# Nanobody substitutions at the surface of a bacterial four-helix bundle protein

The target, a bacterial four-helix bundle protein, possibly represented by one domain: MLSSFKDLVVWQKSMDLAVQIYSLCKKLPIDEQFGISTQMKRSVVSISSNIAEGFKRGGPKEFRQFLIIAQGSAAELESQILLCQRIFQIEI

The starting design, a 122-residue nanobody (VHH): EVQLQASGGGLVQAGGSLRLSCAASGSTFDLIVTAWYRQSPGKERELVAKSGLGDTKYADSVKGRFTISNDAAKNTVDLQMNSLKPEDTAVYYCNALVLIVGRIGFRLENVWGQGTQVTVSS

A model of the two together, with the target as the first chain:
């Protein structure tokens, strides 16, 4: 039985992804600190935050609602990563 | 993708016991809600037991006799069936709400296993 959101593989992976995104953002030109870097950090933090909040509320319906929000943030981040690869030729 | 494989069915005398097992395999995933259903000939599939997100529910007809449990390390969901009755005869199906994890994204999917026959004789 899962007793904490920390036990969820999805949460663990989202935290790893966040570390990777922050590392990627350090390699971007400084003029992107208030552009795509800020947007990617916001998107990736939203993924893990919504997974944790949905699990904490403790119902299947509530968990699904927060997962929908997290899925949206994941799609947004994927688009932003693809853009970074095309503009800056960064391997992710 | 995630697949569920049910096993452990068979023929047993009334009053006996069986343990059904459902193994999940495939991509990286979390099992969020797990359940066992059953279907007798000519009847609709009915919920037997359901567990997840801090809640466990049983059909009234099986309370006190059946126990659902999971093993996160093995990715299995078991149904221990004690004090079996002829009316428990059915095909049993495992079901899970699975969170499938990709590189960046994830999705929620309802997955069914193949049925396993349980027959309880008088």
């Amino acid at each position: 039985m899962l007793s904490s959101f920390k036990d969820l593989v999805v949460w663990q992976k989202s935290m790893d992804l966040a570390v990777q995104i922050y590392s990627l953002c350090k390699k971007l030109p400084i003029d992107e600190q208030f552009g795509i870097s800020t947007q990617m950090k916001r998107s990736v933090v939203s993924i893990s935050s919504n997974i944790a909040e949905g699990f904490k509320r403790g119902g299947p319906k509530e968990f699904r609602q927060f997962l929908i929000i997290a899925q949206g943030s994941a799609a947004e981040l994927e688009s932003q990563i693809l853009l970074c690869q095309r503009i800056f030729q960064i391997e992710i | 993708e995630v697949q569920l494989q049910a096993s452990g069915g068979g023929l047993v005398q009334a009053g006996g016991s069986l343990r059904l097992s459902c193994a999940a395999s495939g991509s990286t995933f979390d099992l969020i809600v797990t359940a066992w259903y059953r279907q007798s000939p000519g009847k609709e599939r009915e919920l037997v037991a359901k567990s997840g997100l801090g809640d466990t529910k049983y059909a009234d007809s099986v309370k006190g006799r059946f126990t659902i449990s999971n093993d996160a390390a093995k990715n299995t969901v078991d149904l221990q069936m004690n004090s079996l009755k002829p009316e428990d005869t059915a095909v049993y199906y495992c079901n899970a709400l699975v969170l499938i994890v990709g590189r960046i994204g994830f999705r929620l999917e309802n997955v069914w296993g193949q049925g396993t026959q349980v027959t309880v004789s008088s």

The site spanned a mostly helical surface, including target residues L8–L17, F55–Q71 and A74–I81. The nanobody's CDR1 initially met the target's L8–V10 segment and F63, CDR2 lay against F55, P60 and F63, and CDR3 stretched across the helices. Numbering is sequential along each chain rather than by an antibody scheme, and all substitutions are in the nanobody. Nothing was measured in a laboratory; every structure and every effect was a computed prediction.

## CDR1, CDR3 and the target's V9–K13 patch

D30→V ranked far lower than the starting design. The aspartate had packed against the target's L8 and V9 and hydrogen-bonded to the backbone of V9 and V10, whereas the variant could not be placed reliably. Valine's side chain cannot form those bonds, which probably explains the loss.

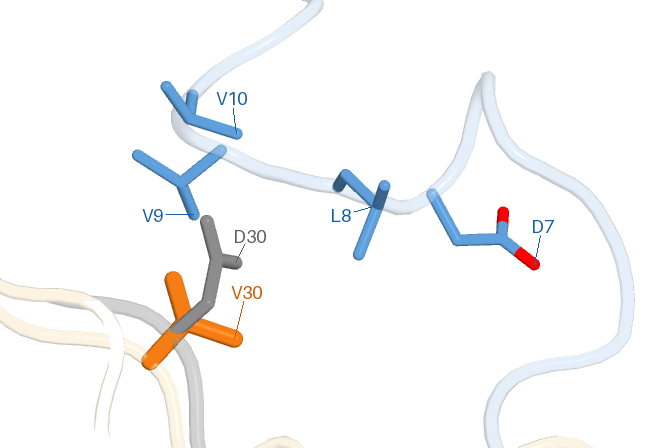
D30→V beside target residues D7–V10, with the old side chain gray, the new one orange and the target blue. Each close-up shows one of several predicted models, with close polar atoms joined by dashes; the text follows the consensus of the predictions, so the two can differ.

F29→Y/D30→W/L99→F also brought a large predicted loss, with no dependable binding mode. F29 had only grazed the target's V9, while L99 had rested on its V10 and L67. Removing the aspartate may have sufficed, so the larger aromatic side chains could not be judged separately.

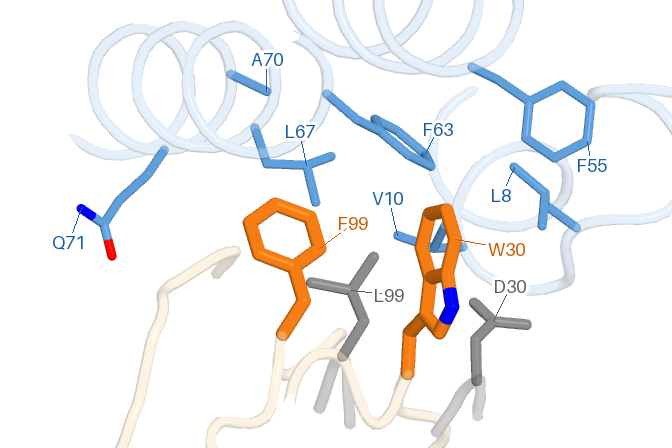
D30→W and L99→F with target residues including L8, V10, F63 and L67.

V33→E/V101→I/R107→D came out far ahead in the prediction and became the best design so far. Position 33, previously without a steady partner, now touched the target's P60, and I101 added the target's V9 to the V10 and K13 that valine had covered. Position 107 remained marginal beside the target's Q71, and the nanobody's F106 lost contact with I51. Broader packing or added negative charge may have helped, but no substitution was isolated.

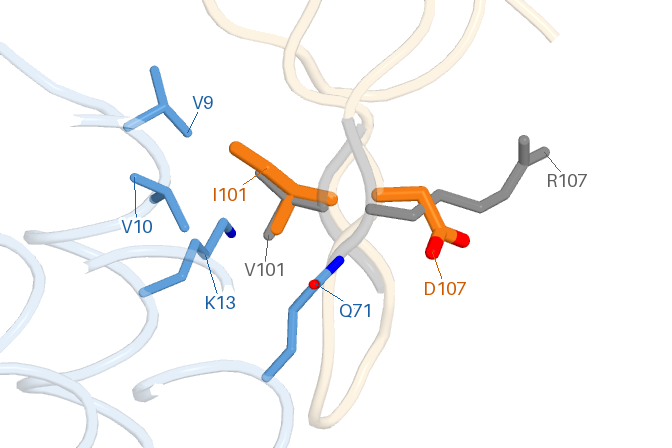
V101→I and R107→D near the target's V9, V10, K13 and Q71.

F29→L/L31→Y/I101→V left the ranking essentially unchanged and was not kept. Positions 29 and 31 still only brushed the target, and the nanobody's L108 lost contact with L67. Valine now reached the same target residues as isoleucine, suggesting that the extra carbon at 101 had not driven the preceding gain.

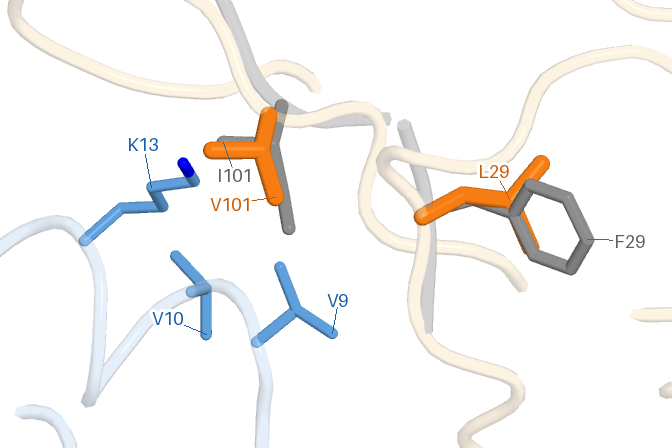
I101→V and F29→L beside the target's V9, V10 and K13.

With D30→S/I101→S/I104→G, the design ranked far lower and its placement became uncertain. Besides the aspartate, this variant removed two hydrophobic side chains: I101 from the target's V9–K13 patch and I104 from its A74 and E78. Any of these removals could have contributed.

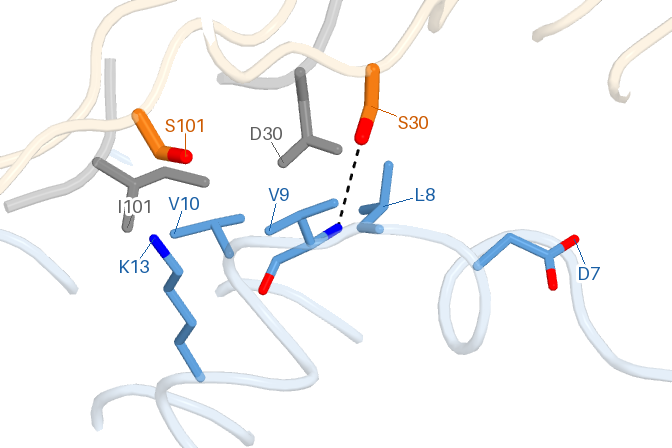
D30→S and I101→S with the target's D7–V10 and K13.

## The F55–R64 region and its flanking contacts

L53→N gave a predicted gain and was carried forward. Leucine had packed on the target's F55 and F63, and asparagine retained only F63. Elsewhere, the nanobody's I32 reached the target's L67 and D55 reached P60, while I104 left A74. A polar side chain may suit this edge, where a glycine-containing target loop offers backbone groups as partners.

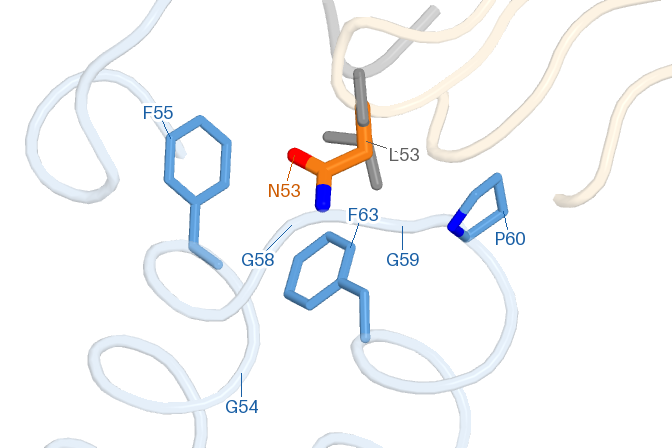
L53→N with the target's G54, F55, G58–P60 and F63.

Tried on this new background, D30→V again fell far behind in the prediction, leaving no trustworthy pose. The accumulated substitutions evidently did not compensate for losing the hydrogen bonds to the target's V9 and V10 backbone.

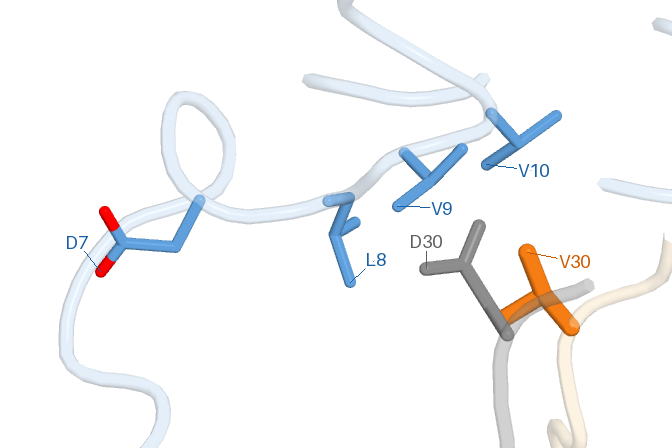
D30→V beside the target's D7, L8, V9 and V10.

F29→H/R103→P/L108→S ranked higher and became the best design so far. Positions 29 and 103 were peripheral before and after. S108 gave up leucine's packing on the target's L67 and only skimmed Q71, and the nanobody's I32 also lost L67. These contacts did not explain the gain, although proline might have restrained CDR3 in a useful shape.

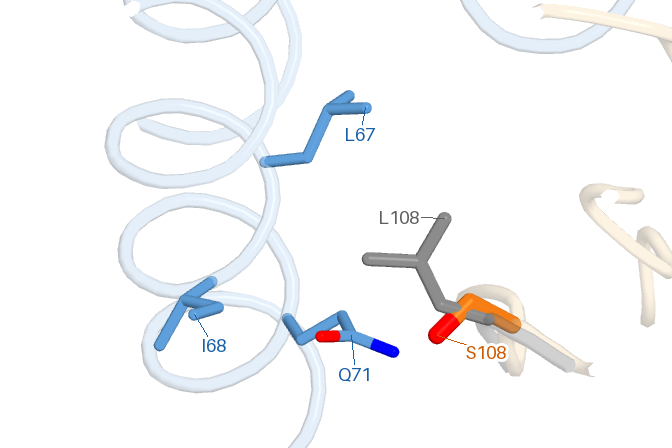
L108→S near the target's L67, I68 and Q71.

A large predicted loss followed T28→N/H29→N/L99→W. N28 formed a new hydrogen bond to the target's K13, and position 29 stayed marginal. Whereas L99 had bridged the target's V10 and L67, tryptophan lay on L67, I68 and Q71. The nanobody's I101 slid from V9 toward S14 and L17, and its E33 and L97 lost their packing on the target's R64. The bulky ring may have displaced its neighbours at a cost that the new bond could not repay.

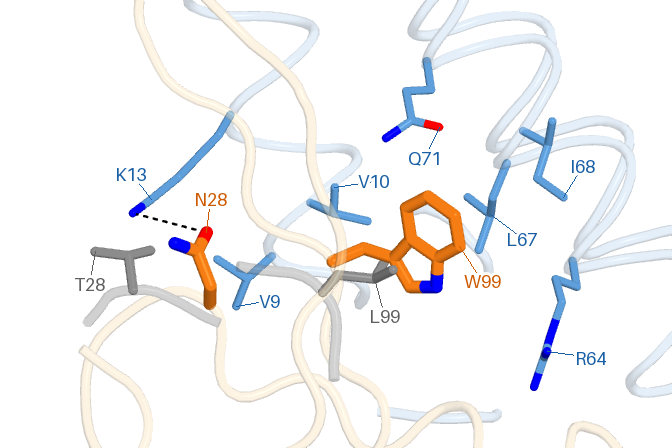
L99→W and T28→N with target residues including V10, K13, R64, L67 and Q71.

E33→I/N53→L/I104→G ranked far lower, with no reliable arrangement of the complex. In the best design so far, E33 formed a salt bridge with the target's R64, N53 hydrogen-bonded to the backbone of its G59, and I104 packed on its L77, E78 and I81. The replacements could supply none of these interactions, and their individual costs remained unresolved.

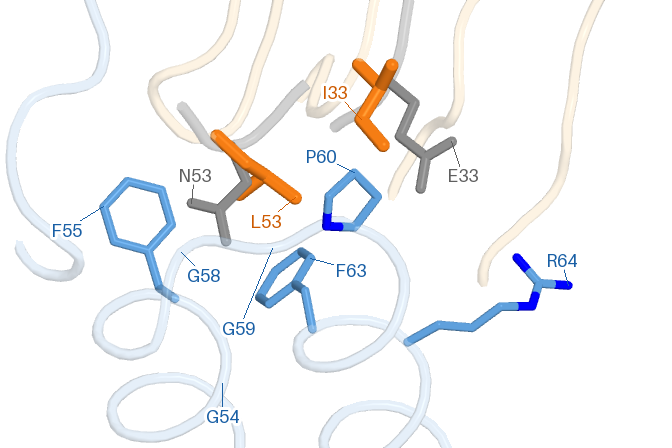
N53→L and E33→I with target residues including F55, G59, F63 and R64.

## CDR3 on the helical face, with its CDR1 and CDR2 neighbours

N110→S made no appreciable difference to the prediction and was not adopted. Neither residue contacted the target consistently, as might be expected for a neutral polar exchange.

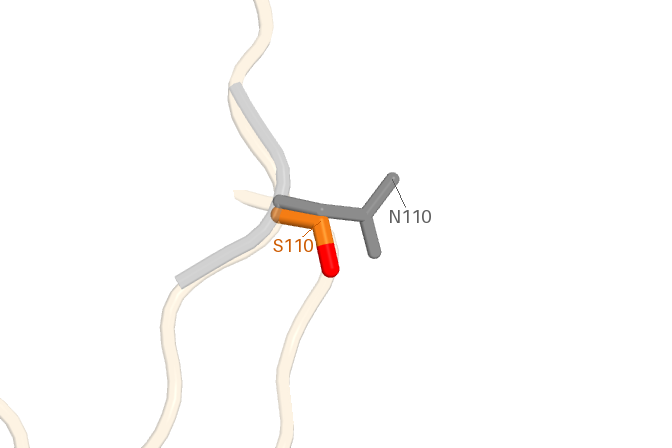
N110→S, with no target residue close enough to be drawn.

N53→L/I101→S/S108→L came out far behind in the prediction. L53 traded the G59 hydrogen bond for packing on the target's F55 and P60, and L108 regained its R64 and L67. S101 kept the target's K13 but lost V9 and V10. The nanobody's T28 and F106 gained contacts, while E33 and D55 lost their packing on R64 and P60. Added contacts elsewhere apparently could not offset the lost hydrogen bond and the uncovered valines.

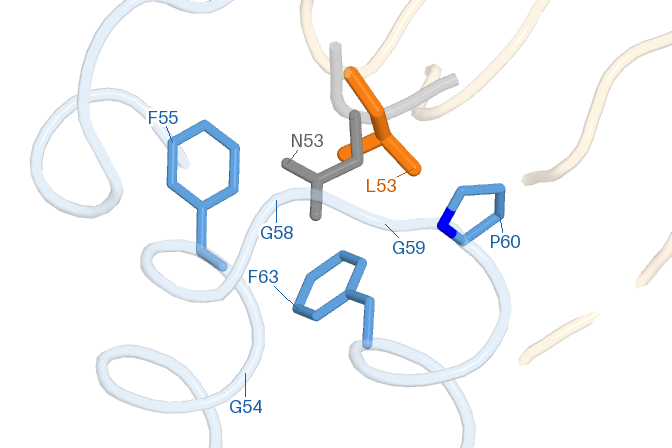
N53→L beside the target's G54, F55, G58–P60 and F63.

I101→F alone produced a predicted loss. Phenylalanine touched the same target residues as isoleucine, V9, V10 and K13, so the contacts offered no explanation. A flat, bulky ring may fit this patch less closely than a branched aliphatic side chain.

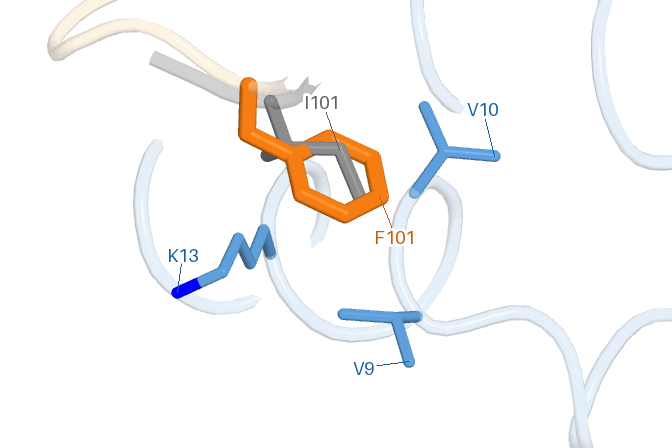
I101→F against the target's V9, V10 and K13.

T28→V/D30→L/G54→I ranked far lower and could not be positioned with confidence. T28 had been marginal and the nanobody's G54 had lacked a steady partner. The likeliest cause was again the loss of the aspartate's backbone hydrogen bonds, although replacing a glycine could also have strained CDR2.

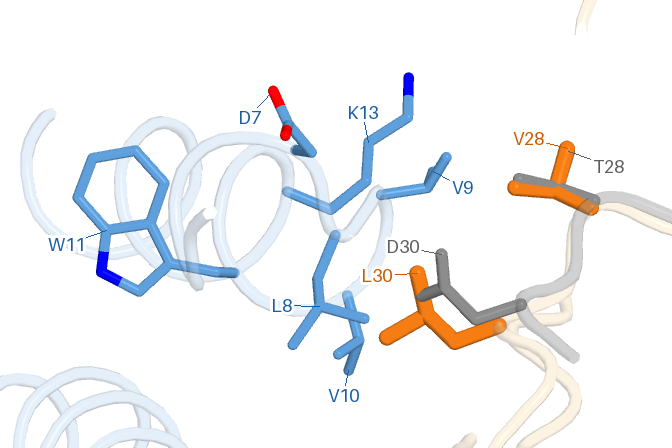
D30→L and T28→V near the target's D7–W11 and K13, with the variant laid onto the earlier design's pose.

For I101→L/I104→T/F106→P, the predicted loss was large. The pose shifted, leaving L101 only loosely against the target's V10 and K13 and taking T104 away from L77, E78 and I81. F106 had covered the target's V10, L67, A70 and Q71; proline instead met I47 and I51, with a backbone hydrogen bond to Q71. The nanobody also lost the E33 salt bridge and the packing of N53 on F63. Reshaping the hydrophobic face of CDR3 thus seemed to disturb the other loops as well.

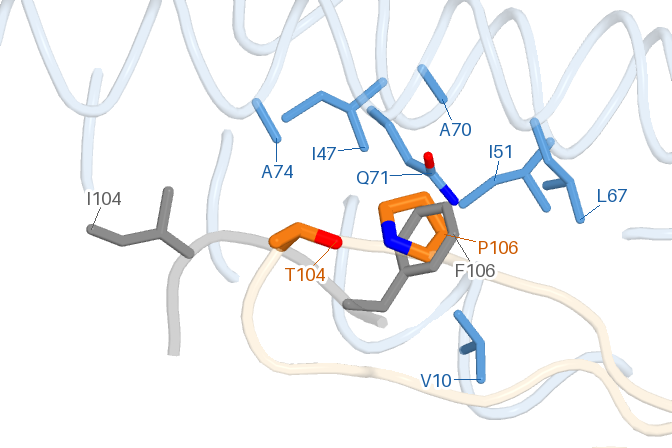
F106→P and I104→T with target residues including V10, I47, I51, L67 and Q71.

D30→E/D55→E/F106→L fell far behind in the prediction, with no settled pose. Both acidic side chains kept their charge but grew longer, at positions that had met the target's L8–V10 segment and P60, while leucine removed the ring spanning V10, L67, A70 and Q71. Exact reach may matter at position 30, but the accompanying substitutions prevented a firm conclusion.

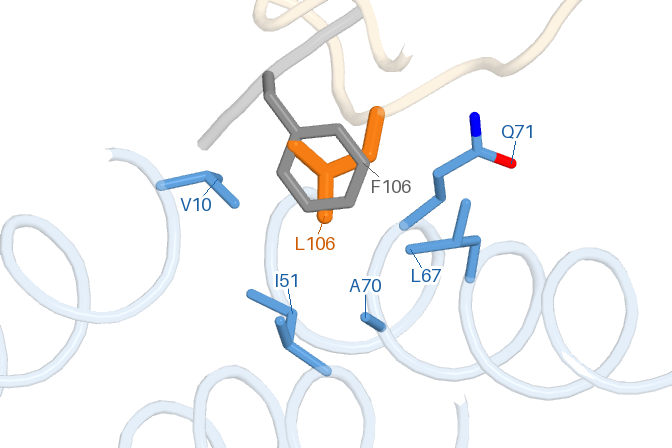
F106→L with the target's V10, I51, L67, A70 and Q71.

S108→V ranked about level with the best design so far, which was retained. Like serine, valine only skimmed the target's Q71, though the nanobody's I104 regained A74. This peripheral position appeared to accept either small side chain.

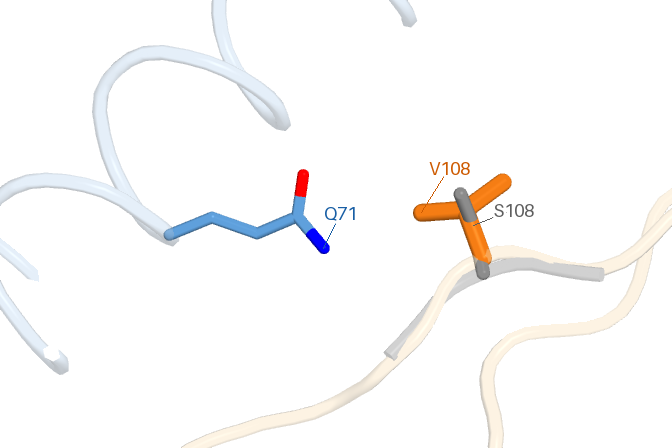
S108→V beside the target's Q71.

N53→L/I101→V/S108→L ranked lower. L53 again forfeited the hydrogen bond to the target's G59, L108 packed on L67, and E33 and D55 again lost their packing. V101, however, preserved contact with the target's V9, V10 and K13. The otherwise identical S101 variant had suffered a larger loss, which supported a role for hydrophobic cover at this position.

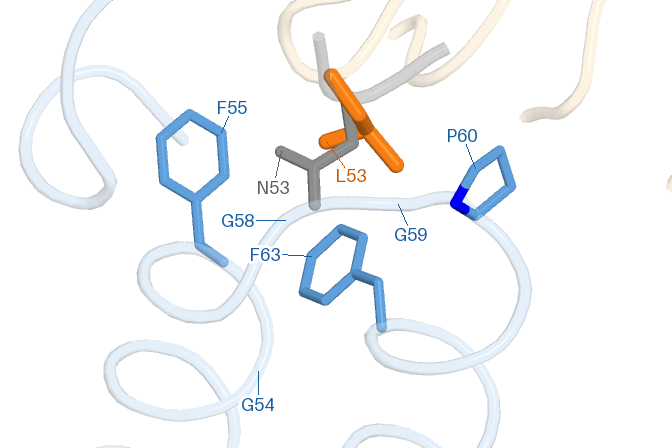
N53→L with target residues including F55, G59, P60 and F63.

D30→A/I32→L/G54→S resulted in a large predicted loss and no credible pose. Alanine could not reproduce the aspartate's hydrogen bonds, which was the simplest explanation. The effects of reshaping I32, which had rested on the target's F63, and of replacing the nanobody's G54 could not be separated from it.

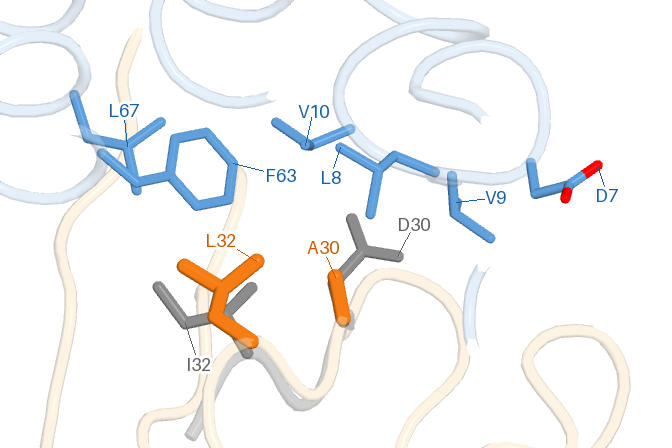
D30→A and I32→L with the target's D7–V10, F63 and L67.

## The resulting interface

The best design overall carried F29→H/V33→E/L53→N/V101→I/R103→P/R107→D/L108→S. It ranked far higher than the starting design, and its interface was predicted with confidence.

Its sequence was: EVQLQASGGGLVQAGGSLRLSCAASGSTHDLIETAWYRQSPGKERELVAKSGNGDTKYADSVKGRFTISNDAAKNTVDLQMNSLKPEDTAVYYCNALVLIIGPIGFDSENVWGQGTQVTVSS

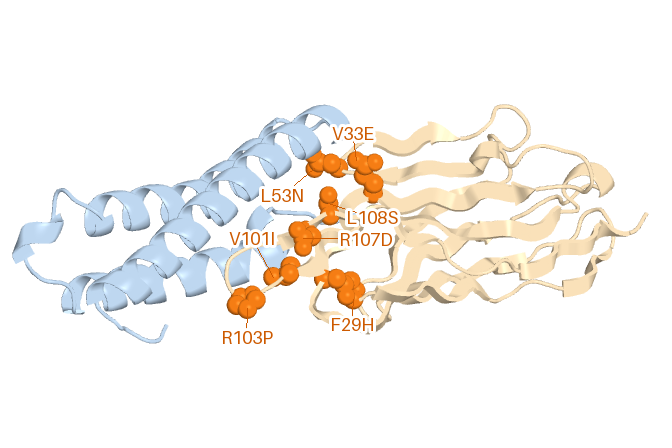
The final complex, with the target pale blue, the nanobody pale orange and side chains that differ from the start as orange spheres.

The predictions favored a hydrophobic CDR3 face held between specific polar contacts. The clearest preference was for aspartate at nanobody position 30, bonded to the target's V9 and V10 backbone. Every variant lacking it lost a reliable pose, although only valine was tested alone. Asparagine was preferred to leucine at 53, beside the target's G59 and F63. Glutamate at 33 paired with the target's R64, but its contribution was never isolated.

Within CDR3, the predictions favored isoleucine or valine at 101, over the target's V9, V10 and K13. With evidence only from combined substitutions, they also supported keeping L99 on the target's V10 and L67, I104 on its L77, E78 and I81, and F106 across its V10, L67, A70 and Q71. The nanobody's I32, D55 and L97 completed the interface, while positions 108 and 110 tolerated modest changes.

The substitutions to avoid, on these predictions, were replacements of D30, serine or phenylalanine at 101 and, more tentatively, large aromatics at 99 or smaller side chains at 104 and 106. Extra hydrophobic contact was not favored when it came at the expense of the polar anchors.